Side-chain swaps in a minibinder for a Pseudomonas LprI-like protein

A methionine on one of the target's helices marks a hydrophobic patch at one end of a site otherwise rich in charged and polar residues. The target is a lysozyme inhibitor LprI-like N-terminal domain-containing protein from Pseudomonas, and the sequence here may be just one domain of it. The binder has 64 residues, forming two helices and an acidic tail. Every structure and binding effect below is computed, and none is measured.

Target sequence: MRHLALLLLGLCMAISAAESEDPCQQGSAMAANLCHGPAWQAAEDELQRSYDRLLSHFKEYEPELVVELRDAQRSWIRQREQSCSLYARSRVQGSPWTGFWAAQCMAEQARARAAWLKTMLEDEL

Starting binder: MTYSELLERFKEALDKFYASIVEMAYSGAASDEEILELFALFNKAENIYYELNYINEDDEDEEE

Structure prediction before any mutation:
Amino acid sequence: MRHLALLLLGLCMAISAAESEDPCQQGSAMAANLCHGPAWQAAEDELQRSYDRLLSHFKEYEPELVVELRDAQRSWIRQREQSCSLYARSRVQGSPWTGFWAAQCMAEQARARAAWLKTMLEDEL
Amino acid sequence: MTYSELLERFKEALDKFYASIVEMAYSGAASDEEILELFALFNKAENIYYELNYINEDDEDEEE
Repeated sequence: MRHLALLLLGLCMAISAAESEDPCQQGSAMAANLCHGPAWQAAEDELQRSYDRLLSHFKEYEPELVVELRDAQRSWIRQREQSCSLYARSRVQGSPWTGFWAAQCMAEQARARAAWLKTMLEDEL
Repeated sequence: MTYSELLERFKEALDKFYASIVEMAYSGAASDEEILELFALFNKAENIYYELNYINEDDEDEEE
């Protein structure tokens, strides 16, 4: 009984310590990357899904637009990298945070592009 | 092996790479600077993956 109670108290303290190690509550650039990384990956996945659906629609109903859509998307990917590099460096240079701002920018641009592609598909339906 | 199958293998490798970086960060196996460098490499490779993935989806359906 006493040994079980001590183990439960130790577990409660371990749980509290683990909560203080949450990367979203820490101030380092590494912790910020851990905190935001899943959302950045989700934004890229949503962009891919939005593009694939619009491409599939064009392949079936407007095949003359397929090459134009691919070319526009390829140009946008290159432009996004250049723009987000500029943005991140305008915030800070030579810092662990420069990479964070670039990645955040890339994900925000992905969300905006995904929304635009979805709107274009919905207007075609 | 088709272009689409190669890209799927590349995406799987990227997912494993990301998971490894996260595990190393939480384990303390690498410094913050090393982890940040690994994330930068992952982000670059992921961008290349997306660029490649937008190029040739139709070409895999051609029988030539």

Each trial applies one or more swaps to the current lead, the best-ranked binder so far. Swaps always refer to binder positions.

Trial 1. Is L36E a neutral change as far as binding goes?

Prediction: No, it's detrimental. On the binder's second helix, L36 rests against target A29 and M30. The glutamate variant cannot be placed reliably, so its contacts are unknown. A likely cause is the cost of taking a charge out of water and pressing it against a nonpolar patch. Leucine stays.

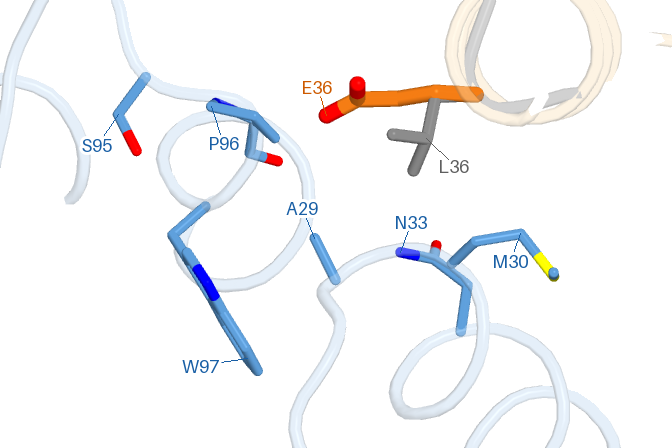
L36E, overlaid on the earlier pose near target A29, M30 and P96, with the old side chain gray, the new one orange and target residues blue. Throughout, dashed lines are the polar contacts of just the one model drawn; the text follows the consensus of the predictions, so the two can differ.

Trial 2. Suppose someone swaps in E46Q. Would that be an upgrade for binding?

Prediction: Yes, a large upgrade. Binder E46, midway along the second helix, only grazes target Q41, whereas Q46 settles against target E44. Glutamine has nearly glutamate's shape without its charge, so it probably relieves repulsion between acids. Binder N47 also reaches target I77, and binder Y50 hydrogen-bonds to the target's E44 backbone, although binder N53 loses its bond to target Q48. E46Q joins the current lead.

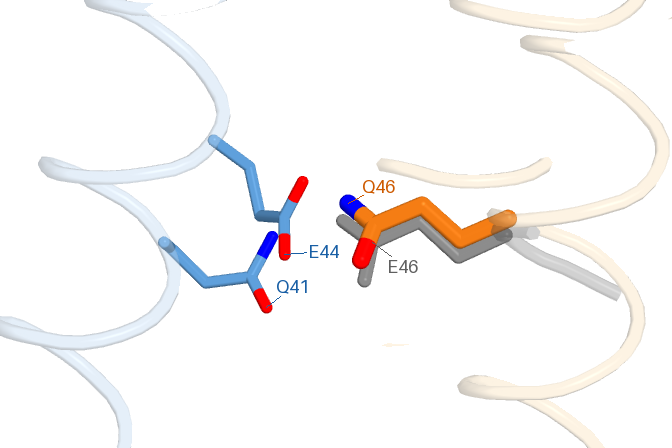
E46Q beside target Q41 and E44.

Trial 3. Pick the word for the Y49H variant's binding: stronger or weaker?

Prediction: Neither; about equal. Either ring at this second-helix position merely brushes target Q48, which may be why the choice matters little here. Binder Y50 gains contact with target L47, while binder K44 loses its salt bridge to target E81. The current lead is unchanged.

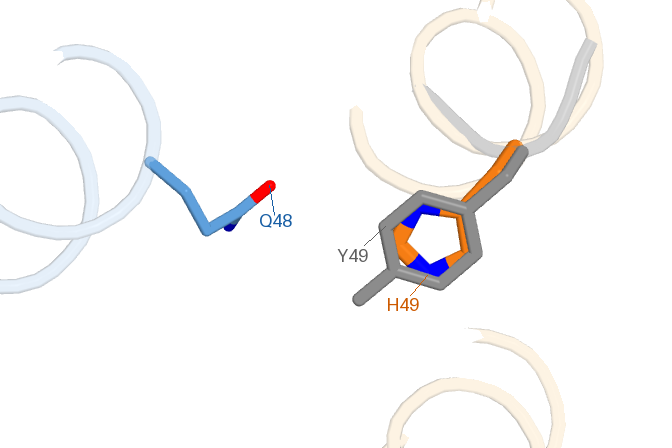
Y49H near target Q48.

Trial 4. Is N53Y neutral for binding?

Prediction: Yes, neutral. Near the end of the second helix, binder N53 hardly reaches target Y51 and D52. The larger tyrosine lies against both and hydrogen-bonds to that aspartate. The added contact may only repay the cost of displacing water from polar groups. Asparagine stays.

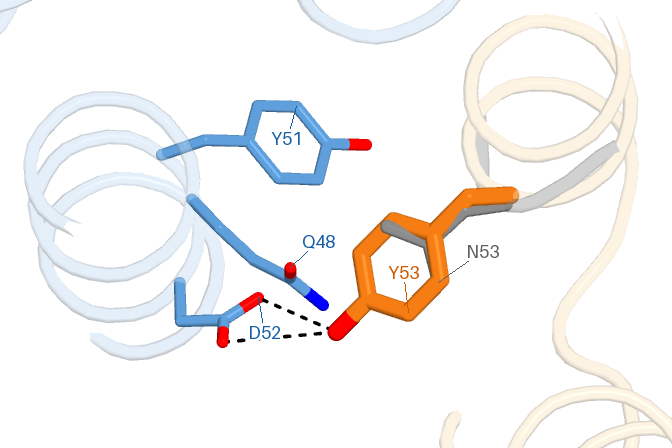
N53Y with target Q48, Y51 and D52.

Trial 5. Suppose D32V goes in. Is that an upgrade?

Prediction: No, a large downgrade. Both side chains touch target M30 from the start of the second helix. Farther away, binder K44 loses its bridge to target E81 and binder Q46 leaves target E44. The local contact does not explain the drop. Aspartate often stabilizes the first turn of a helix, so valine may unsettle this one. The swap is dropped.

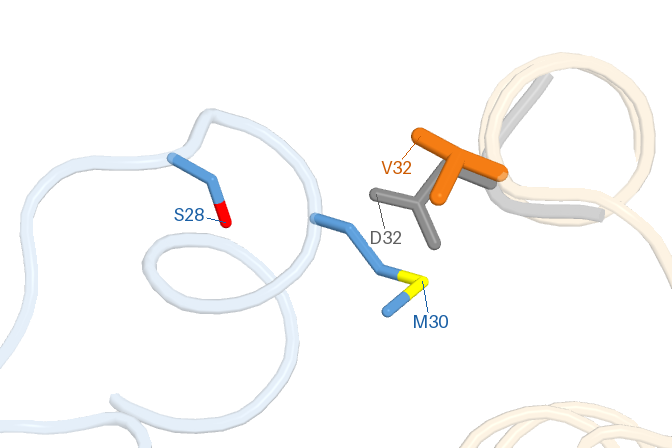
D32V near target S28 and M30.

Trial 6. Which word fits binding with I48V: stronger or weaker?

Prediction: Weaker. Neither residue at this second-helix position keeps a contact with the target. Yet binder Q46 and N47 come away from target E44 and I77, respectively, and binder Y50 loses its bond to the target's E44 backbone. Isoleucine's extra carbon may support the binder's own structure and so position its neighbours. I48 is retained.

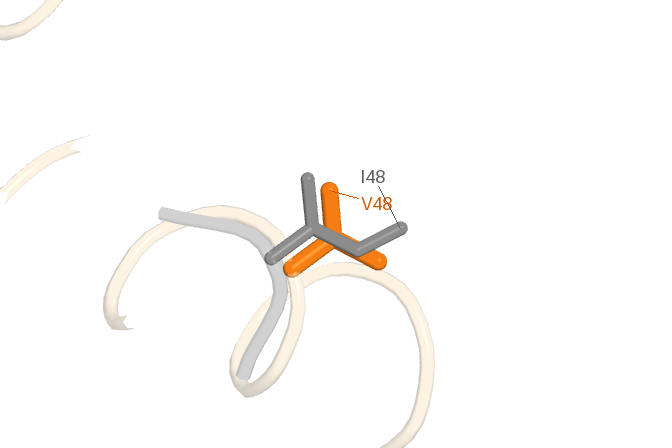
I48V, with no target residue close enough to draw.

Trial 7. Does I35M count as a neutral change for binding?

Prediction: No, it's detrimental. Methionine meets target M30 from the second helix, as isoleucine does, but binder Q46 loses contact with target E44. The branched, less flexible isoleucine may hold this end of the interface more steadily, and it remains in the current lead.

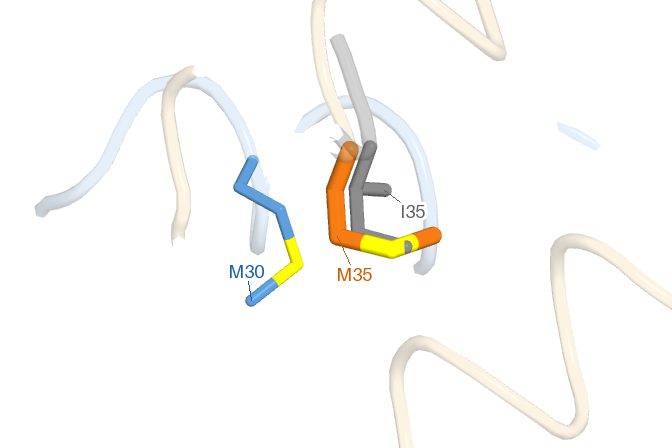
I35M beside target M30.

Trial 8. Would swapping in N53R upgrade binding?

Prediction: No, it's a downgrade. Where asparagine only skims the surface, arginine lies along target Q48 and forms a salt bridge with target D52. Meanwhile binder K44, Q46 and N47 lose their respective contacts with target E81, E44 and I77. In this design, the new bridge seems not to repay the losses nearer the centre. The swap is set aside.

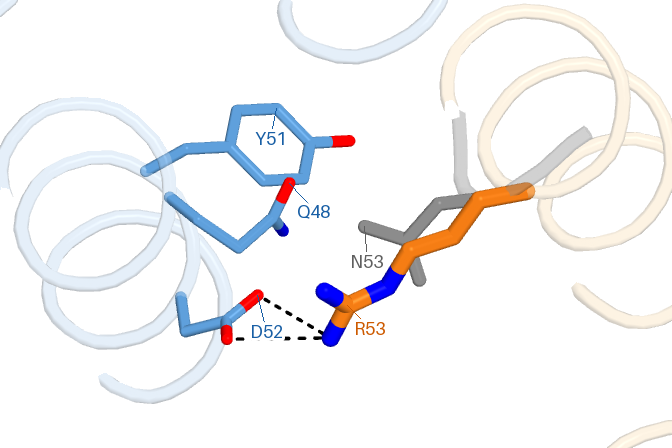
N53R with target Q48, Y51 and D52.

Trial 9. Stronger or weaker: how does the E57K variant bind?

Prediction: Weaker. In the binder's tail, E57 makes only glancing contact with target R70, while K57 forms a salt bridge with target D52. However, binder Q46 and N47 lose their packing, and binder Y50 its bond to the target's E44 backbone. The new charge pair may draw the helix out of a better position. Glutamate stays.

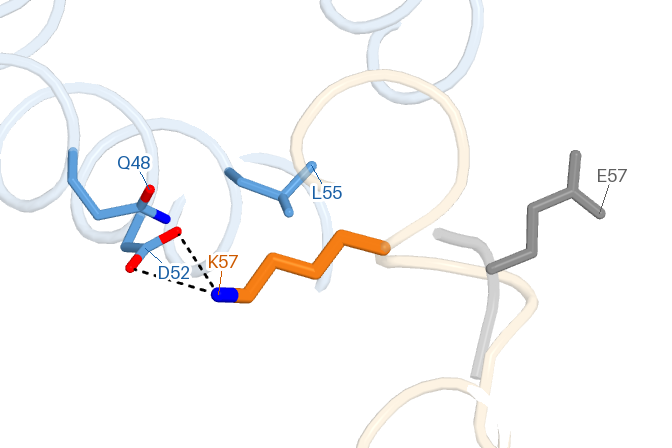
E57K near target Q48, D52 and L55, with the old binder overlaid on the new pose.

Trial 10. Is N47Q+I55M a neutral change as far as binding goes?

Prediction: No, it's beneficial. Both positions lie on the second helix. Binder N47 touches target I77 and hydrogen-bonds to target R80; the longer Q47 instead bonds to the target's I77 backbone and rests on target E81. Binder M55 keeps isoleucine's contact with target R74. Elsewhere, binder K11 pairs with target D45, and binder N43 and Y50 meet target M106 and L47, respectively. Glutamine's reach may seat the helix better, but neither swap can be credited alone. Both are carried forward.

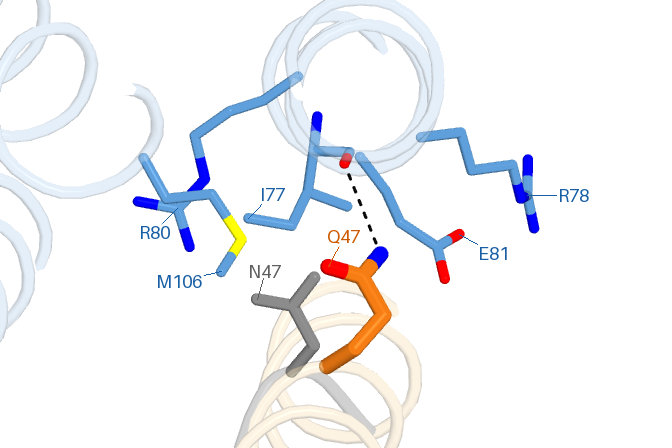
N47Q among target I77, R78, R80, E81 and M106.

Trial 11. Suppose N53Y is added to this new lead. Would that be an upgrade?

Prediction: No, more of a wash. Tyrosine turns asparagine's faint contacts with target Q48 and Y51 into close packing and hydrogen-bonds to target D52. Binder K44 regains its bridge to target E81, but binder N43, Q46 and Y50 each lose some packing. Gains and losses appear to cancel, and the swap is not kept.

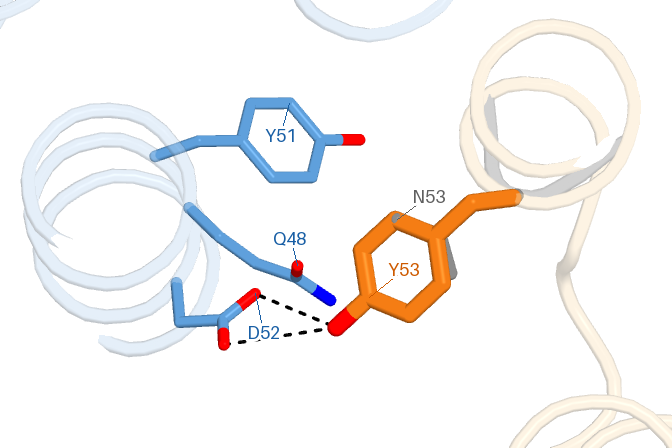
N53Y beside target Q48, Y51 and D52.

Trial 12. Pick the word for the E60R variant's binding: stronger or weaker?

Prediction: Neither; about equal. Binder E60, in the tail, forms a salt bridge with target R70, while arginine finds no lasting partner. The bridge from binder D59 to target K59 also goes. Such pairs probably contribute little on a mobile, water-exposed tail. The current lead stands.

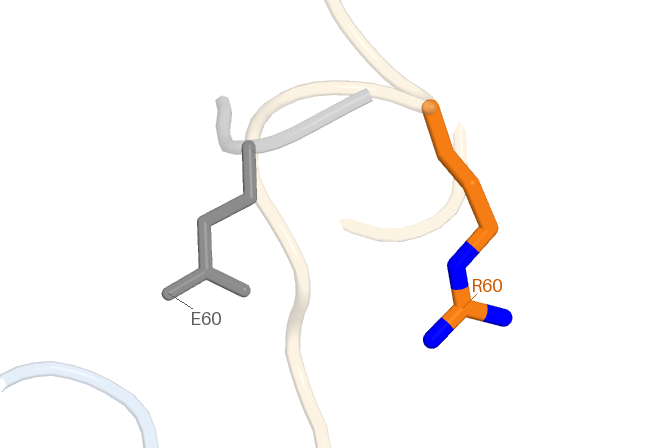
E60R, with the old binder overlaid on the new pose and no target residue near enough to draw.

Trial 13. Is N53R+E60V neutral for binding?

Prediction: Yes, neutral. Binder R53 replaces asparagine's light touch with a hydrogen bond to target Q48 and a salt bridge to target D52. Binder V60 gives up the bridge to target R70, and binder Y54 loses its bond to target Q73. Extra contact at position 53 again comes without a net gain, though the two swaps' effects cannot be separated. Neither is adopted.

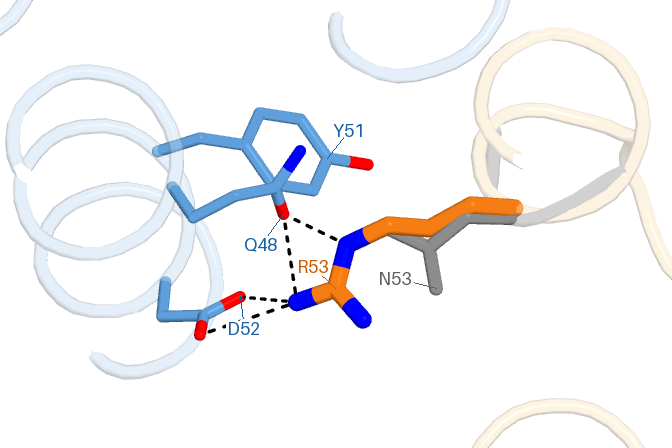
N53R near target Q48, Y51 and D52.

Trial 14. Suppose someone swaps in Y26R+Y50M. Is that an upgrade for binding?

Prediction: No, it's a wash. On the first helix, binder Y26 leans on target P23 and L34, contacts that arginine does not maintain. On the second, M50 loses tyrosine's hydrogen bonds to target E44 but still covers target L47 and I77. This suggests that nonpolar packing is much of position 50's job, although the paired swap leaves some doubt. Both tyrosines stay.

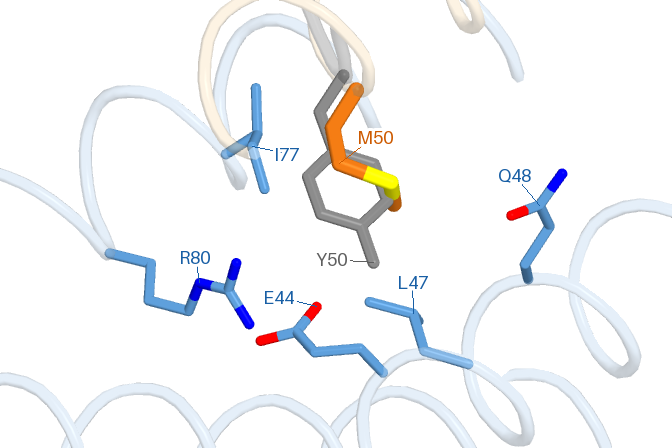
Y50M among target E44, L47, Q48, I77 and R80.

Trial 15. Does F42Y make binding stronger or weaker?

Prediction: Neither; about equal. Binder F42, on the second helix, lies against target Q41, and tyrosine hydrogen-bonds to the same residue. Binder D59 also gains a bridge to target R70. A glutamine offers both a flat amide surface and hydrogen-bonding groups, so it plausibly suits either ring. Phenylalanine is retained.

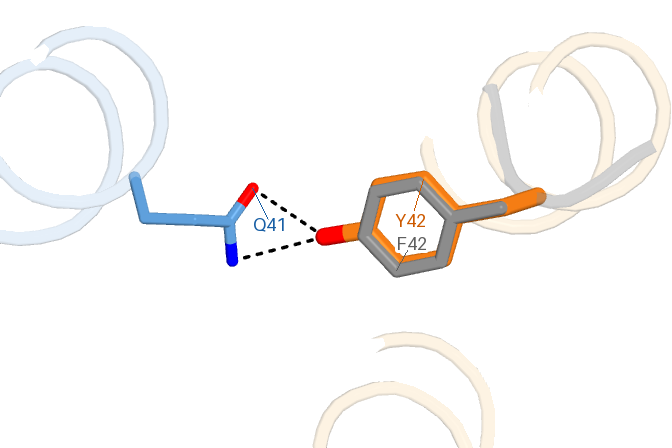
F42Y beside target Q41.

Trial 16. As far as binding goes, is Q46R+Y50L a neutral change?

Prediction: Yes, neutral. Binder R46 keeps glutamine's packing against target E44, adds a salt bridge to it and hydrogen-bonds to target Q41. Binder L50 still touches target I77 but lacks tyrosine's contacts with target E44 and L47, and binder K11 loses its bridge to target D45. A favorable charge pair may be offsetting a poorer fit, but neither swap is tried alone. The current lead is unchanged.

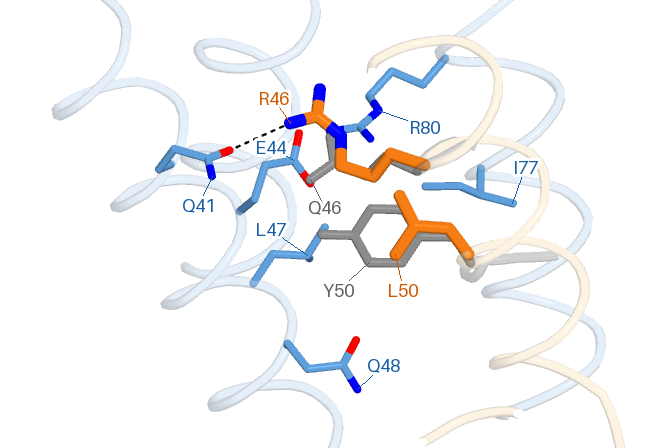
Q46R+Y50L with target Q41, E44, L47 and I77.

Trial 17. Suppose Y49H goes into the current lead, which carries E46Q+N47Q+I55M. Would that be an upgrade?

Prediction: Yes, an upgrade. Binder Y49 here rests on target Q48, whereas histidine has no persistent target contact. Binder Q46 gains a hydrogen bond to target Q41, and the tail loses its bridges to target K59 and R70. These contacts do not clearly explain the gain, though a smaller ring may let the helix settle. The same swap is neutral in trial 3, so its effect appears to depend on the surrounding sequence. Y49H is carried forward.

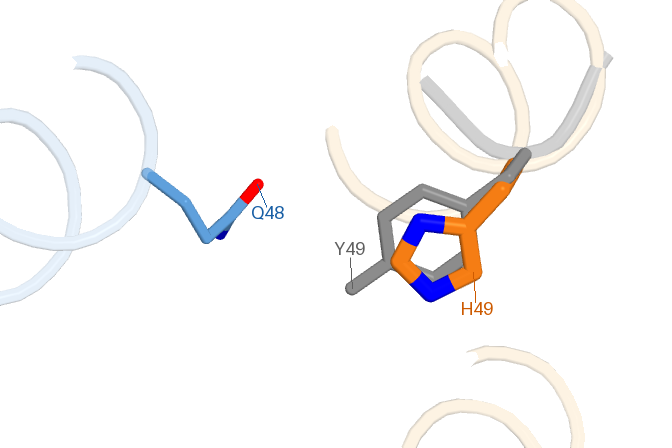
Y49H near target Q48.

Trial 18. Choose the word for binding with F42I: stronger or weaker?

Prediction: Much weaker. Isoleucine fails to keep phenylalanine's contact with target Q41. Binder Y18, L36 and N43 also lose touch with target G37, P96 and M106, respectively. Since tyrosine is tolerated here, an aromatic ring probably fills space and supports nearby packing in a way that a shorter, branched side chain cannot. F42 stays.

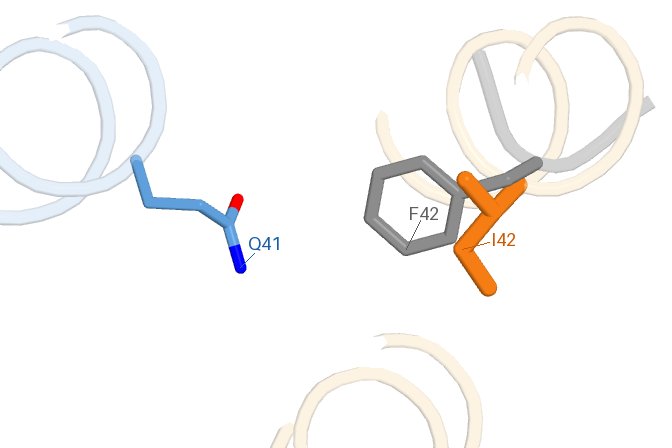
F42I near target Q41.

The best design overall carries E46Q+N47Q+Y49H+I55M. It is predicted to bind far better than the start, and its interface is modelled with confidence.

Final binder: MTYSELLERFKEALDKFYASIVEMAYSGAASDEEILELFALFNKAQQIHYELNYMNEDDEDEEE

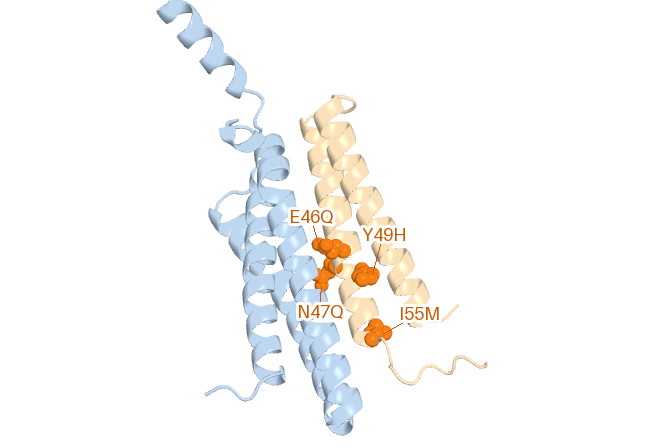
The whole final complex, with the target pale blue, the binder pale orange and side chains that differ from the start as orange spheres.

At the target's hydrophobic patch of A29, M30, L34 and P96, the predictions favor keeping binder I35 and L36, with binder V22, A25 and Y26 packing alongside. They also favor aspartate at binder position 32 and isoleucine at 48, possibly for structural support.

Along the more polar stretch, they favor an aromatic ring at binder position 42 against target Q41, and glutamine over glutamate at 46, facing target E44. Binder Q47 and M55 are favored as a pair, contacting target I77 and R74, and in their company so is histidine at 49. Binder position 50 appears to suit a large side chain that can cover target I77. Binder Y54 lies against target Y51, Q73, R74 and I77, though no trial varies it.

The models argue against acids at binder positions 36 and 46, and against D32V, I35M, F42I and I48V. Extra contacts from position 53 and charge reversals in the tail bring no predicted gain, and can be costly when the central contacts around target E44 and I77 slip.